Side-chain swaps in a nanobody designed against a Shewanella STAS-like domain

The target is a STAS-like domain-containing protein from Shewanella, possibly a single domain of it. The modeled site spans strands, adjoining loops and helices.

Target sequence: METSLISLPREFHTLATRKSGASARNVLLNRLAHQESVILDFEESSVSPSFADELIGLVAKELGFDSFKKRVKLVNVSPSTKSILMHVIKKRVAE

Starting nanobody (VHH): QVQLVESGGGLVQPGRSLRLSCAASGYTISDDAVAWYRQAPGKQRELVASILSESYTRYADSVKGRFTISRDNGKNTVYLQMNSLKPEDTAVYYCNVFNIDYWGQGTQVTVSS

In silico complex, binder last:
């Protein structure tokens, strides 16, 4: 069973724009095409709602929440970032 | 119904130890990242320690070397061993799993002489 790690603040110049969120999403989806699971390490970094929606909301919508939970492990998420992430997941999964 | 219940807090003198427990019911925590957070009066809740696996743990700088997070999947429980406690560690401690969209009541830790 293979697992890949993406450290968001170390691998992306900014976590504050929709464009960067879309870039991170492409990396995540490419990893998921070749790995059973991926760890996204936030390192307690802040993210903008648009970054969170592109990277996390849209991927959760594409996979469905059950598959998303199994395949994407979100770690080291600050309480304020968790609120943003849960919001975008709930919005997109309900669509 | 899903519950995460924190326990093991108390009033202790500086330099002493406590072990906190986070027991899950209605939810299997074996494959999820579990984190301990704390909130001191008038402050925001902050991350203290997290565990995804025995080889993937993280600690806040202020607790490194003093606190150890561990997991017992057979008991569906996560622990926080807190050694060399300081007054600055005084807070309500919460455990949380990302996929659970609420906070428990927490367990109070008070470090005071």

All structures and effects on binding are computed estimates, and none has been tested experimentally. Numbering is sequential along each chain and follows no antibody scheme. Each mutant is compared with the parent, the best design up to that point. Swapped residues belong to the binder, and the residues they contact belong to the target.

Mutant 1. Y56G+R58Y alters CDR2, where Y56 lies against target L5, I39 and V75 and hydrogen-bonds to D41, and R58 touches E43 and N76. With these swaps, the binder is predicted to grip the target far worse. No reliable bound arrangement emerges. Glycine removes the ring that covers the target's strands, and tyrosine removes a positive charge beside E43; either may matter.

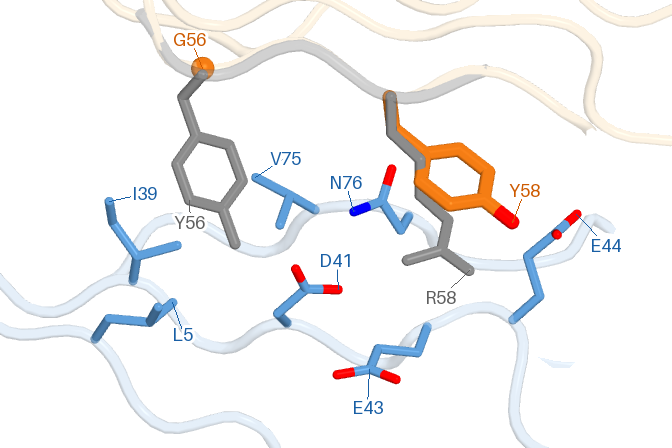
Y56G+R58Y laid onto the parent's pose near target L5, I39, D41, E43 and N76, with old side chains gray, new ones orange and target residues blue. These views use one predicted model apiece and draw its polar contacts as dashes; the description keeps to bonds found in a majority of the models.

Mutant 2. S50R+I100V changes a CDR2 serine that hydrogen-bonds to target N76 and a CDR3 isoleucine whose backbone bonds to K82. Predicted binding suffers greatly. The complex cannot be modeled with confidence. Arginine may be too long for the space beside N76, whereas valine could still supply a backbone bond.

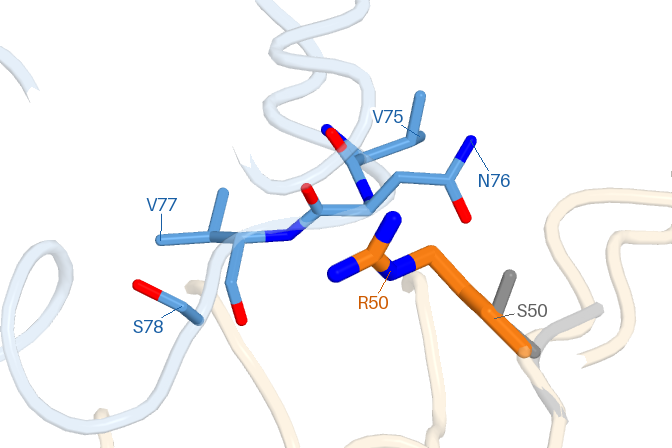
S50R laid onto the parent's pose beside target V75, N76, V77 and S78.

Mutant 3. D31Q+I100E replaces two residues that bond through their backbones, D31 of CDR1 to target K73 and I100 to K82. Against the parent, the mutant is expected to bind far more weakly. Its placement is uncertain, and since both new residues could make backbone bonds, the contacts do not explain the loss.

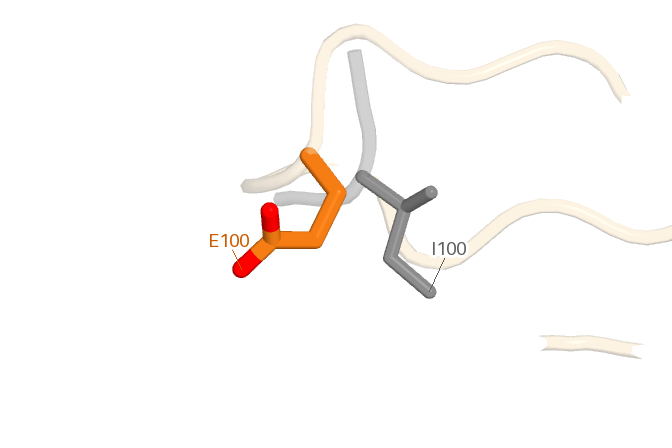
I100E, with no target residue close enough to be drawn.

Mutant 4. Y56K+N96T replaces the ring over the target's strands and a CDR3 asparagine that hydrogen-bonds to K82. Bearing these swaps, the binder is predicted to bind much less strongly. No dependable pose results. Lysine could pair with target D41 but probably covers L5, I39 and V75 poorly, and threonine may not reach K82.

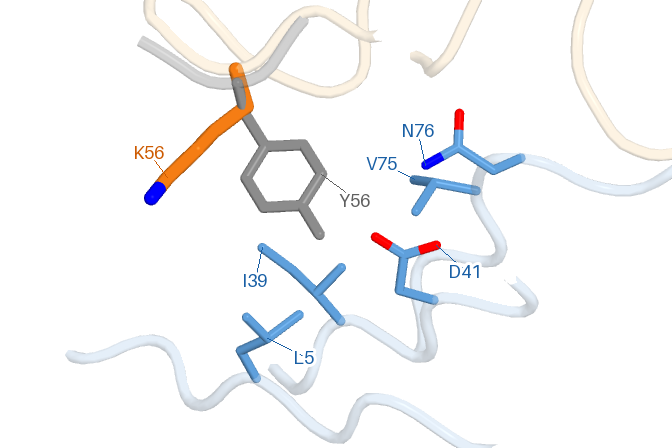
Y56K laid onto the parent's pose near target L5, I39, D41 and V75.

Mutant 5. N96Q+D101S lengthens the amide bonded to target K82 and replaces a CDR3 aspartate that touches M86 and forms a salt bridge with K90. The modeled grip is far worse, and the binding geometry is unresolved. Serine cannot form the salt bridge, and glutamine may misplace the amide.

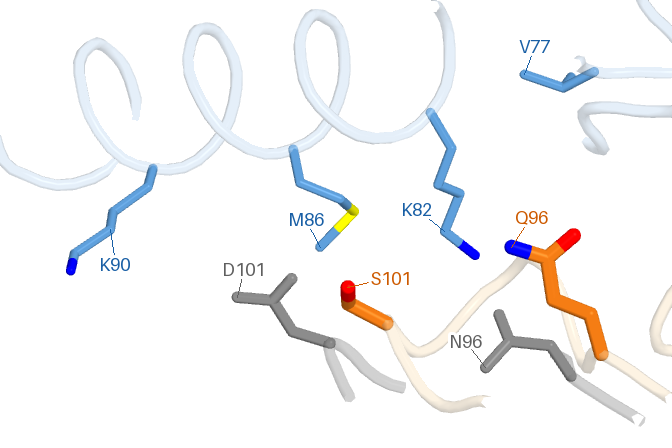
N96Q+D101S near target V77, K82, M86 and K90.

Mutant 6. D32Q+R58V neutralizes CDR1's D32, which forms a salt bridge with target K73, and R58, which sits against E43 and N76. Computed binding suffers badly, with no trustworthy pose. Each swap removes a charge opposite to a neighboring target charge, so weaker electrostatic attraction is a plausible cause.

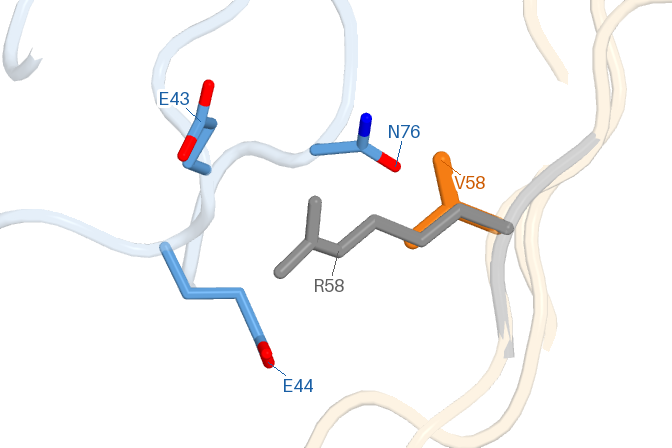
R58V laid onto the parent's pose near target E43, E44 and N76.

Mutant 7. Y56H+F98L shrinks two aromatic residues. Y56 covers the strands, while F98 of CDR3 nestles among target L74, K82, L85, M86 and I89 and bonds to K82 through its backbone. Relative to the parent, the mutant is predicted to bind far more weakly. The model does not settle on a complex. Both replacements offer less nonpolar surface to largely hydrophobic patches.

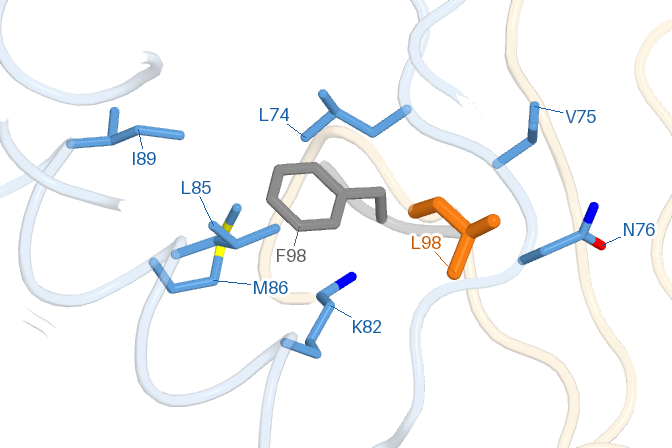
F98L among target L74, K82, L85, M86 and I89.

Mutant 8. D31N+F98P alters the residue whose backbone bonds to target K73 and the ring lodged between L74 and the K82–I89 helix. The binder is expected to bind much less strongly and cannot be placed reliably. Proline is the likelier cause, since it removes the ring and constrains the backbone that bonds to K82.

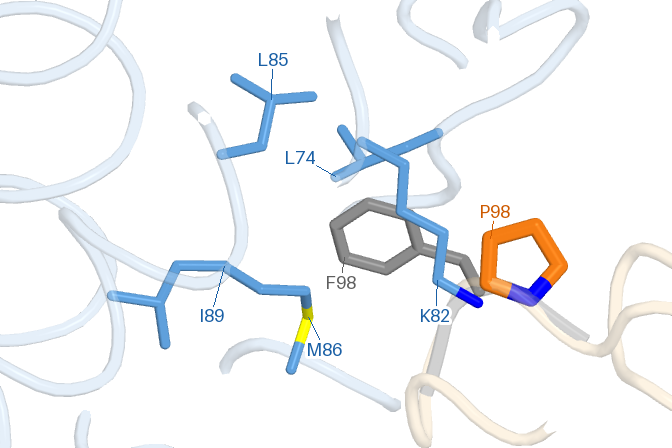
F98P laid onto the parent's pose near target L74, K82, L85, M86 and I89.

Mutant 9. R58E+N99F reverses the charge beside target E43 and N76 and puts a ring in place of CDR3's N99, which touches K69. With these swaps, the predicted grip is worse. The pose is doubtful. Glutamate may repel E43, which would obscure any effect of the phenylalanine.

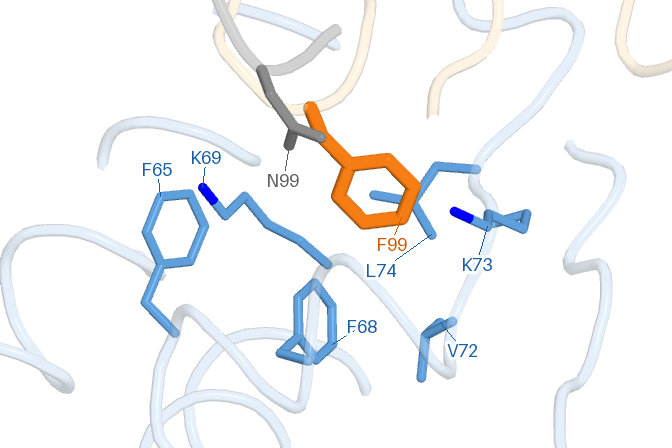
N99F laid onto the parent's pose near target F65, F68, K69 and L74.

Mutant 10. S50K+F98R puts positive charges in place of the serine bonded to target N76 and the ring beside L74, L85 and I89. Predicted binding suffers severely, and no credible complex forms. Lysine may crowd N76, while arginine would bring a charge into a hydrophobic pocket next to K82.

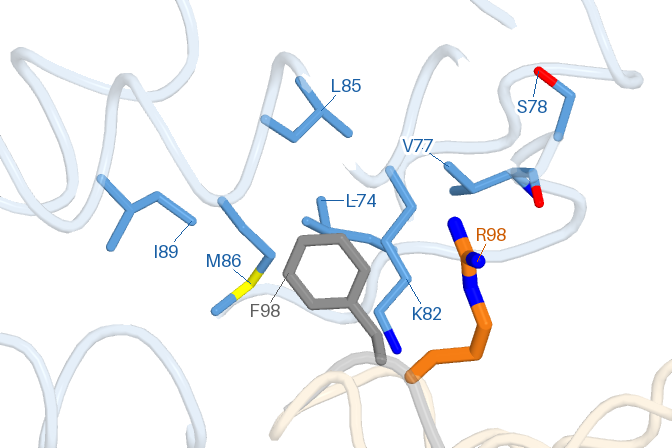
F98R laid onto the parent's pose near target L74, K82, L85, M86 and I89.

Mutant 11. V97Q+N99W changes a CDR3 valine whose backbone bonds to target K82 and the asparagine touching K69. Against the parent, the mutant is predicted to bind far more tightly, and it becomes the new parent. Q97 keeps the backbone bond, while W99 spreads across target F65, F68, K69, M86 and I89. Binder F98 gains contact with V77, and framework W103 replaces R45 against P79; binder L47 loses N76 and Y56 loses I39. Burial of the large indole between the helices probably drives the gain, although the swaps are not tested separately.

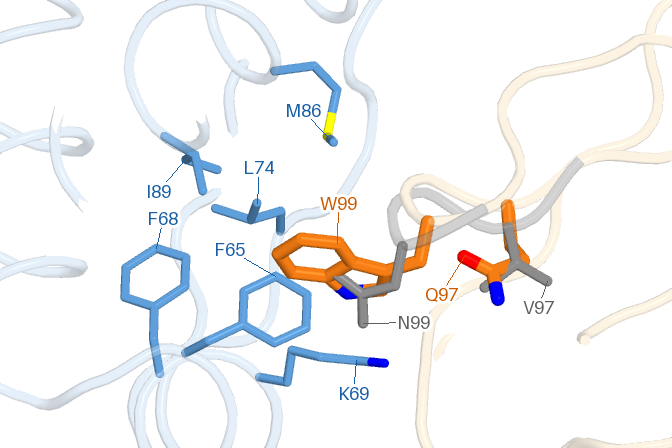
V97Q+N99W near target F65, F68, K69, M86 and I89.

Mutant 12. Y56F+W99D removes the hydroxyl from Y56, which now touches target L5 and V75 and bonds to D41, and replaces the indole between the helices. Bearing these swaps, the binder is expected to bind much less strongly. Its position is unresolved. Phenylalanine cannot make the bond to D41, and aspartate is a poor match for the nonpolar surface around F65 and F68.

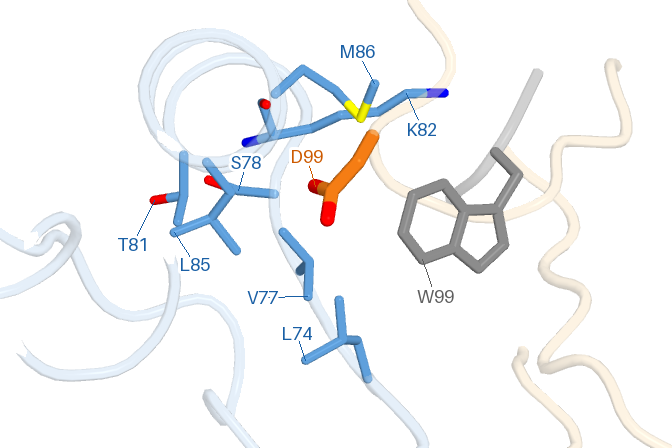
W99D laid onto the parent's pose near target L74, V77, K82, L85 and M86.

Mutant 13. N96Y+I100V changes two residues bonded to target K82, N96 directly and I100 through its backbone. The modeled grip is better, and both swaps are carried forward. Y96 rests against P79 and K82 and hydrogen-bonds to the backbone of V77, a role binder Y37 gives up. V100 keeps its backbone bond to K82, while binder Q97 loses its own. The added ring contact likely helps. Valine's acceptability here also points toward S50R as the problem in mutant 2.

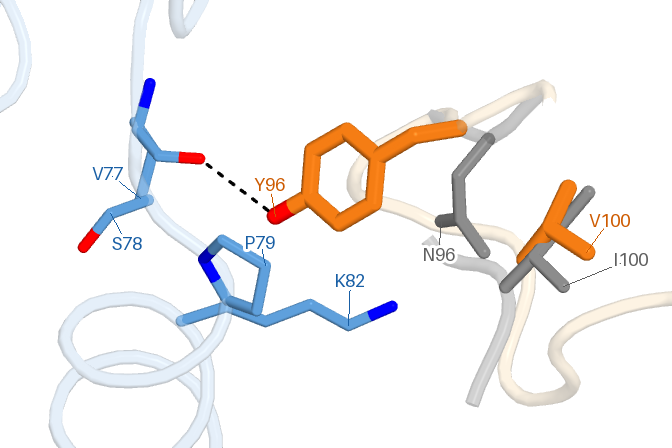
N96Y+I100V beside target V77, S78, P79 and K82.

Mutant 14. Y56R+Y96L replaces the tyrosine bonded to target D41 and the one bonded to V77 and resting against P79 and K82. Computed binding suffers greatly. R56 only grazes T3, L5 and I39, and L96 makes no consistent contact. Binder Y37 recovers its bond to V77, but this apparently cannot offset the loss of both rings and their hydroxyls.

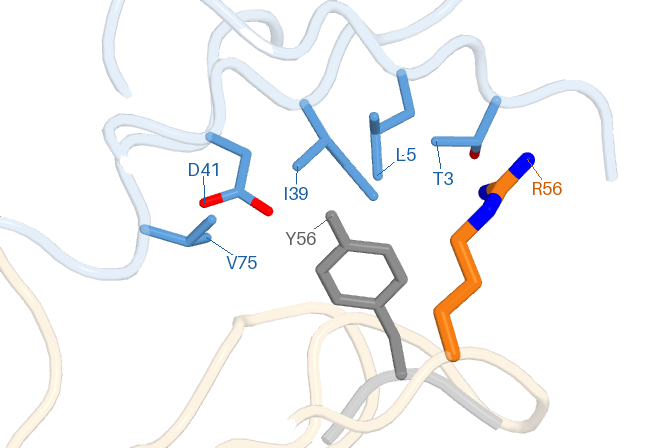
Y56R near target T3, L5, I39, D41 and V75.

Mutant 15. L52M+D101E changes a CDR2 leucine lying against target I39 and V75 and an aspartate that by now only brushes K82. Compared with the parent, the mutant is predicted to bind more tightly, and it becomes the parent. M52 keeps both contacts and also reaches K73, while E101 lightly touches K82 and K90. Flexible methionine may fit the strands better, and glutamate keeps a negative charge near the lysines, but their contributions cannot be separated.

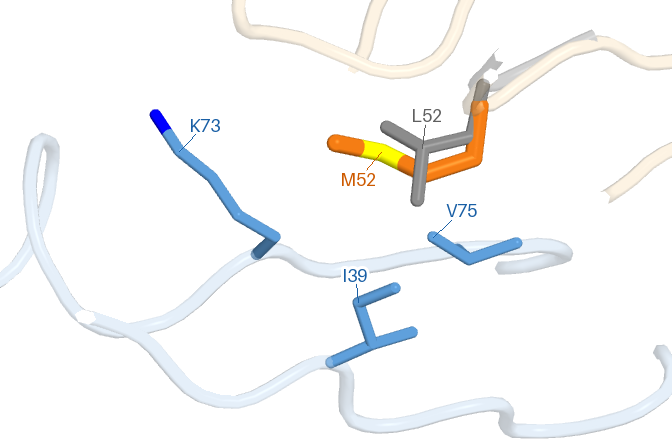
L52M against target I39, K73 and V75.

Mutant 16. Y56L+R58H changes the tyrosine touching target L5, D41 and V75 and the arginine beside E43 and N76. The binder is expected to bind much less strongly, and no convincing pose is found. Leucine is hydrophobic but cannot bond to D41, and histidine, shorter and mostly neutral, probably complements E43 less well.

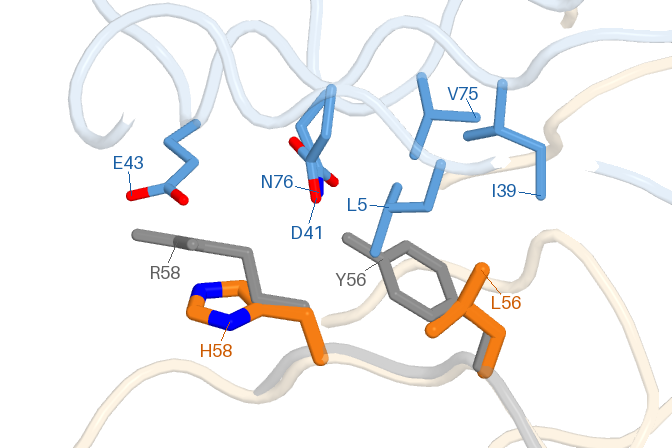
Y56L+R58H laid onto the parent's pose near target L5, D41, E43, V75 and N76.

Mutant 17. Y96N+F98W restores asparagine in place of the tyrosine at target V77, P79 and K82, and enlarges the ring held among L74, V77, K82, L85, M86 and I89. With these swaps, the predicted grip is far worse. N96 bonds to K82 again. W98 keeps L74 and I89 but shifts toward F65, F68 and K69, losing the backbone bond to K82, while binder W99 loses F68. The tryptophans may compete for one surface, compounding the loss of Y96.

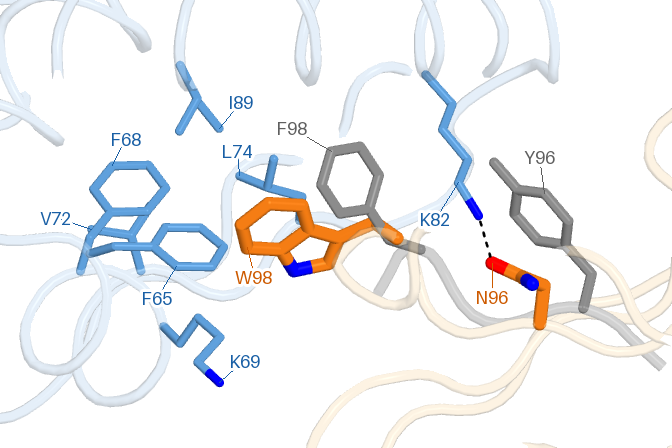
Y96N+F98W near target F65, F68, K69, L74, K82 and I89.

Mutant 18. D32E+F98Y lengthens the acid paired with target K73 and adds a hydroxyl to the ring beside L85, M86 and I89. Predicted binding suffers greatly. E32 keeps the salt bridge. Y98 bonds to the backbone of L74 and still touches K82, but loses V77, L85, M86, I89 and the backbone bond to K82; binder M52 also loses I39. The hydroxyl probably draws the ring out of its hydrophobic seat.

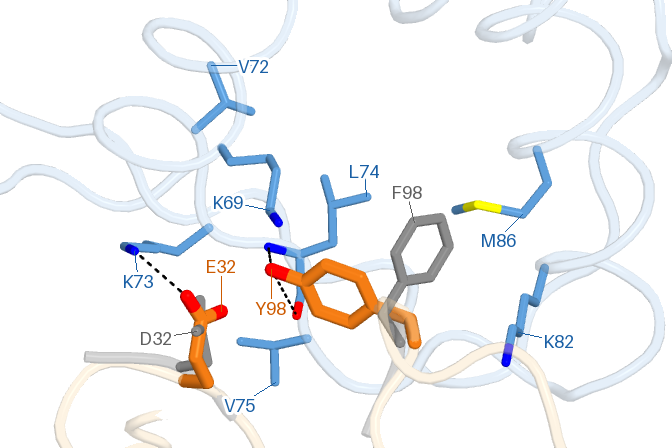
D32E+F98Y near target K69, K73, L74, K82 and M86.

Mutant 19. D31L+Y56D changes the residue whose backbone bonds to target K73 and the tyrosine at L5, D41 and V75. Against the parent, the mutant is expected to bind far more weakly, and its pose is unreliable. Aspartate at 56 removes the ring and may repel D41; the effect of leucine is unclear.

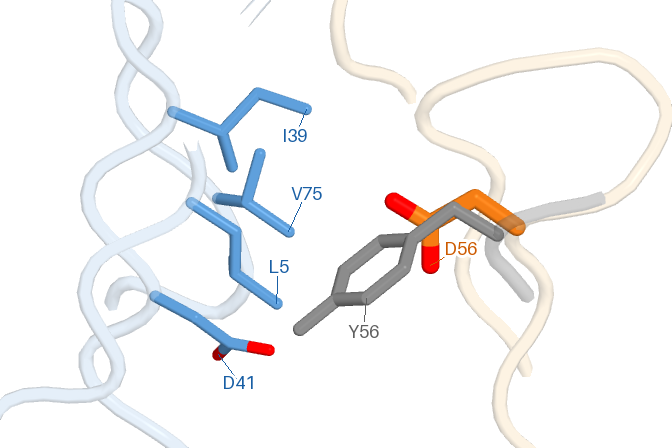
Y56D laid onto the parent's pose near target L5, I39, D41 and V75.

The best design overall is mutant 15, which carries L52M+N96Y+V97Q+N99W+I100V+D101E. It is predicted to bind far better than the starting nanobody, and its interface is modeled with confidence.

Final sequence: QVQLVESGGGLVQPGRSLRLSCAASGYTISDDAVAWYRQAPGKQRELVASIMSESYTRYADSVKGRFTISRDNGKNTVYLQMNSLKPEDTAVYYCYQFWVEYWGQGTQVTVSS

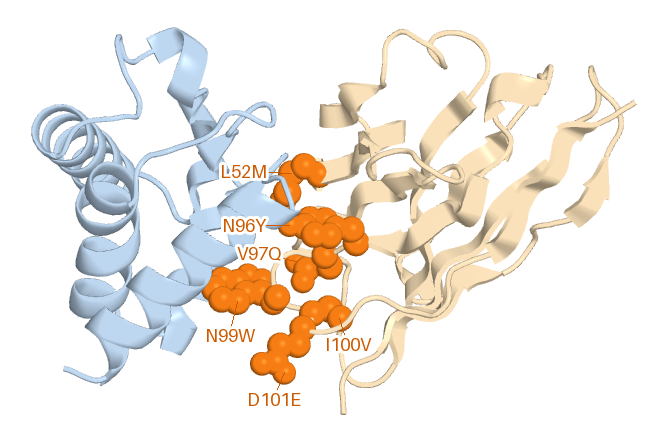
The final complex, with the target pale blue, the binder pale orange and side chains that differ from the start as orange spheres.

The predictions favor an aromatic CDR3 against the target's helices: phenylalanine at binder position 98 among L74, L85, M86 and I89, tryptophan at 99 against F65 and F68, and tyrosine at 96 beside P79 and bonded to V77. The backbones of binder residues 98 and 100 hold target K82. Across the strands and loops, the favored binder has tyrosine at 56 bonded to D41, a flexible nonpolar residue at 52 over I39 and V75, serine at 50 for N76, arginine at 58 near E43, and an acid at 32 for K73.

The predictions disfavor replacing Y56 or F98, even with similar rings, as well as long basic residues at 50, loss of the positive charge at 58 and an acid at 99. Because every mutant carries paired swaps, these preferences for individual positions remain inferences.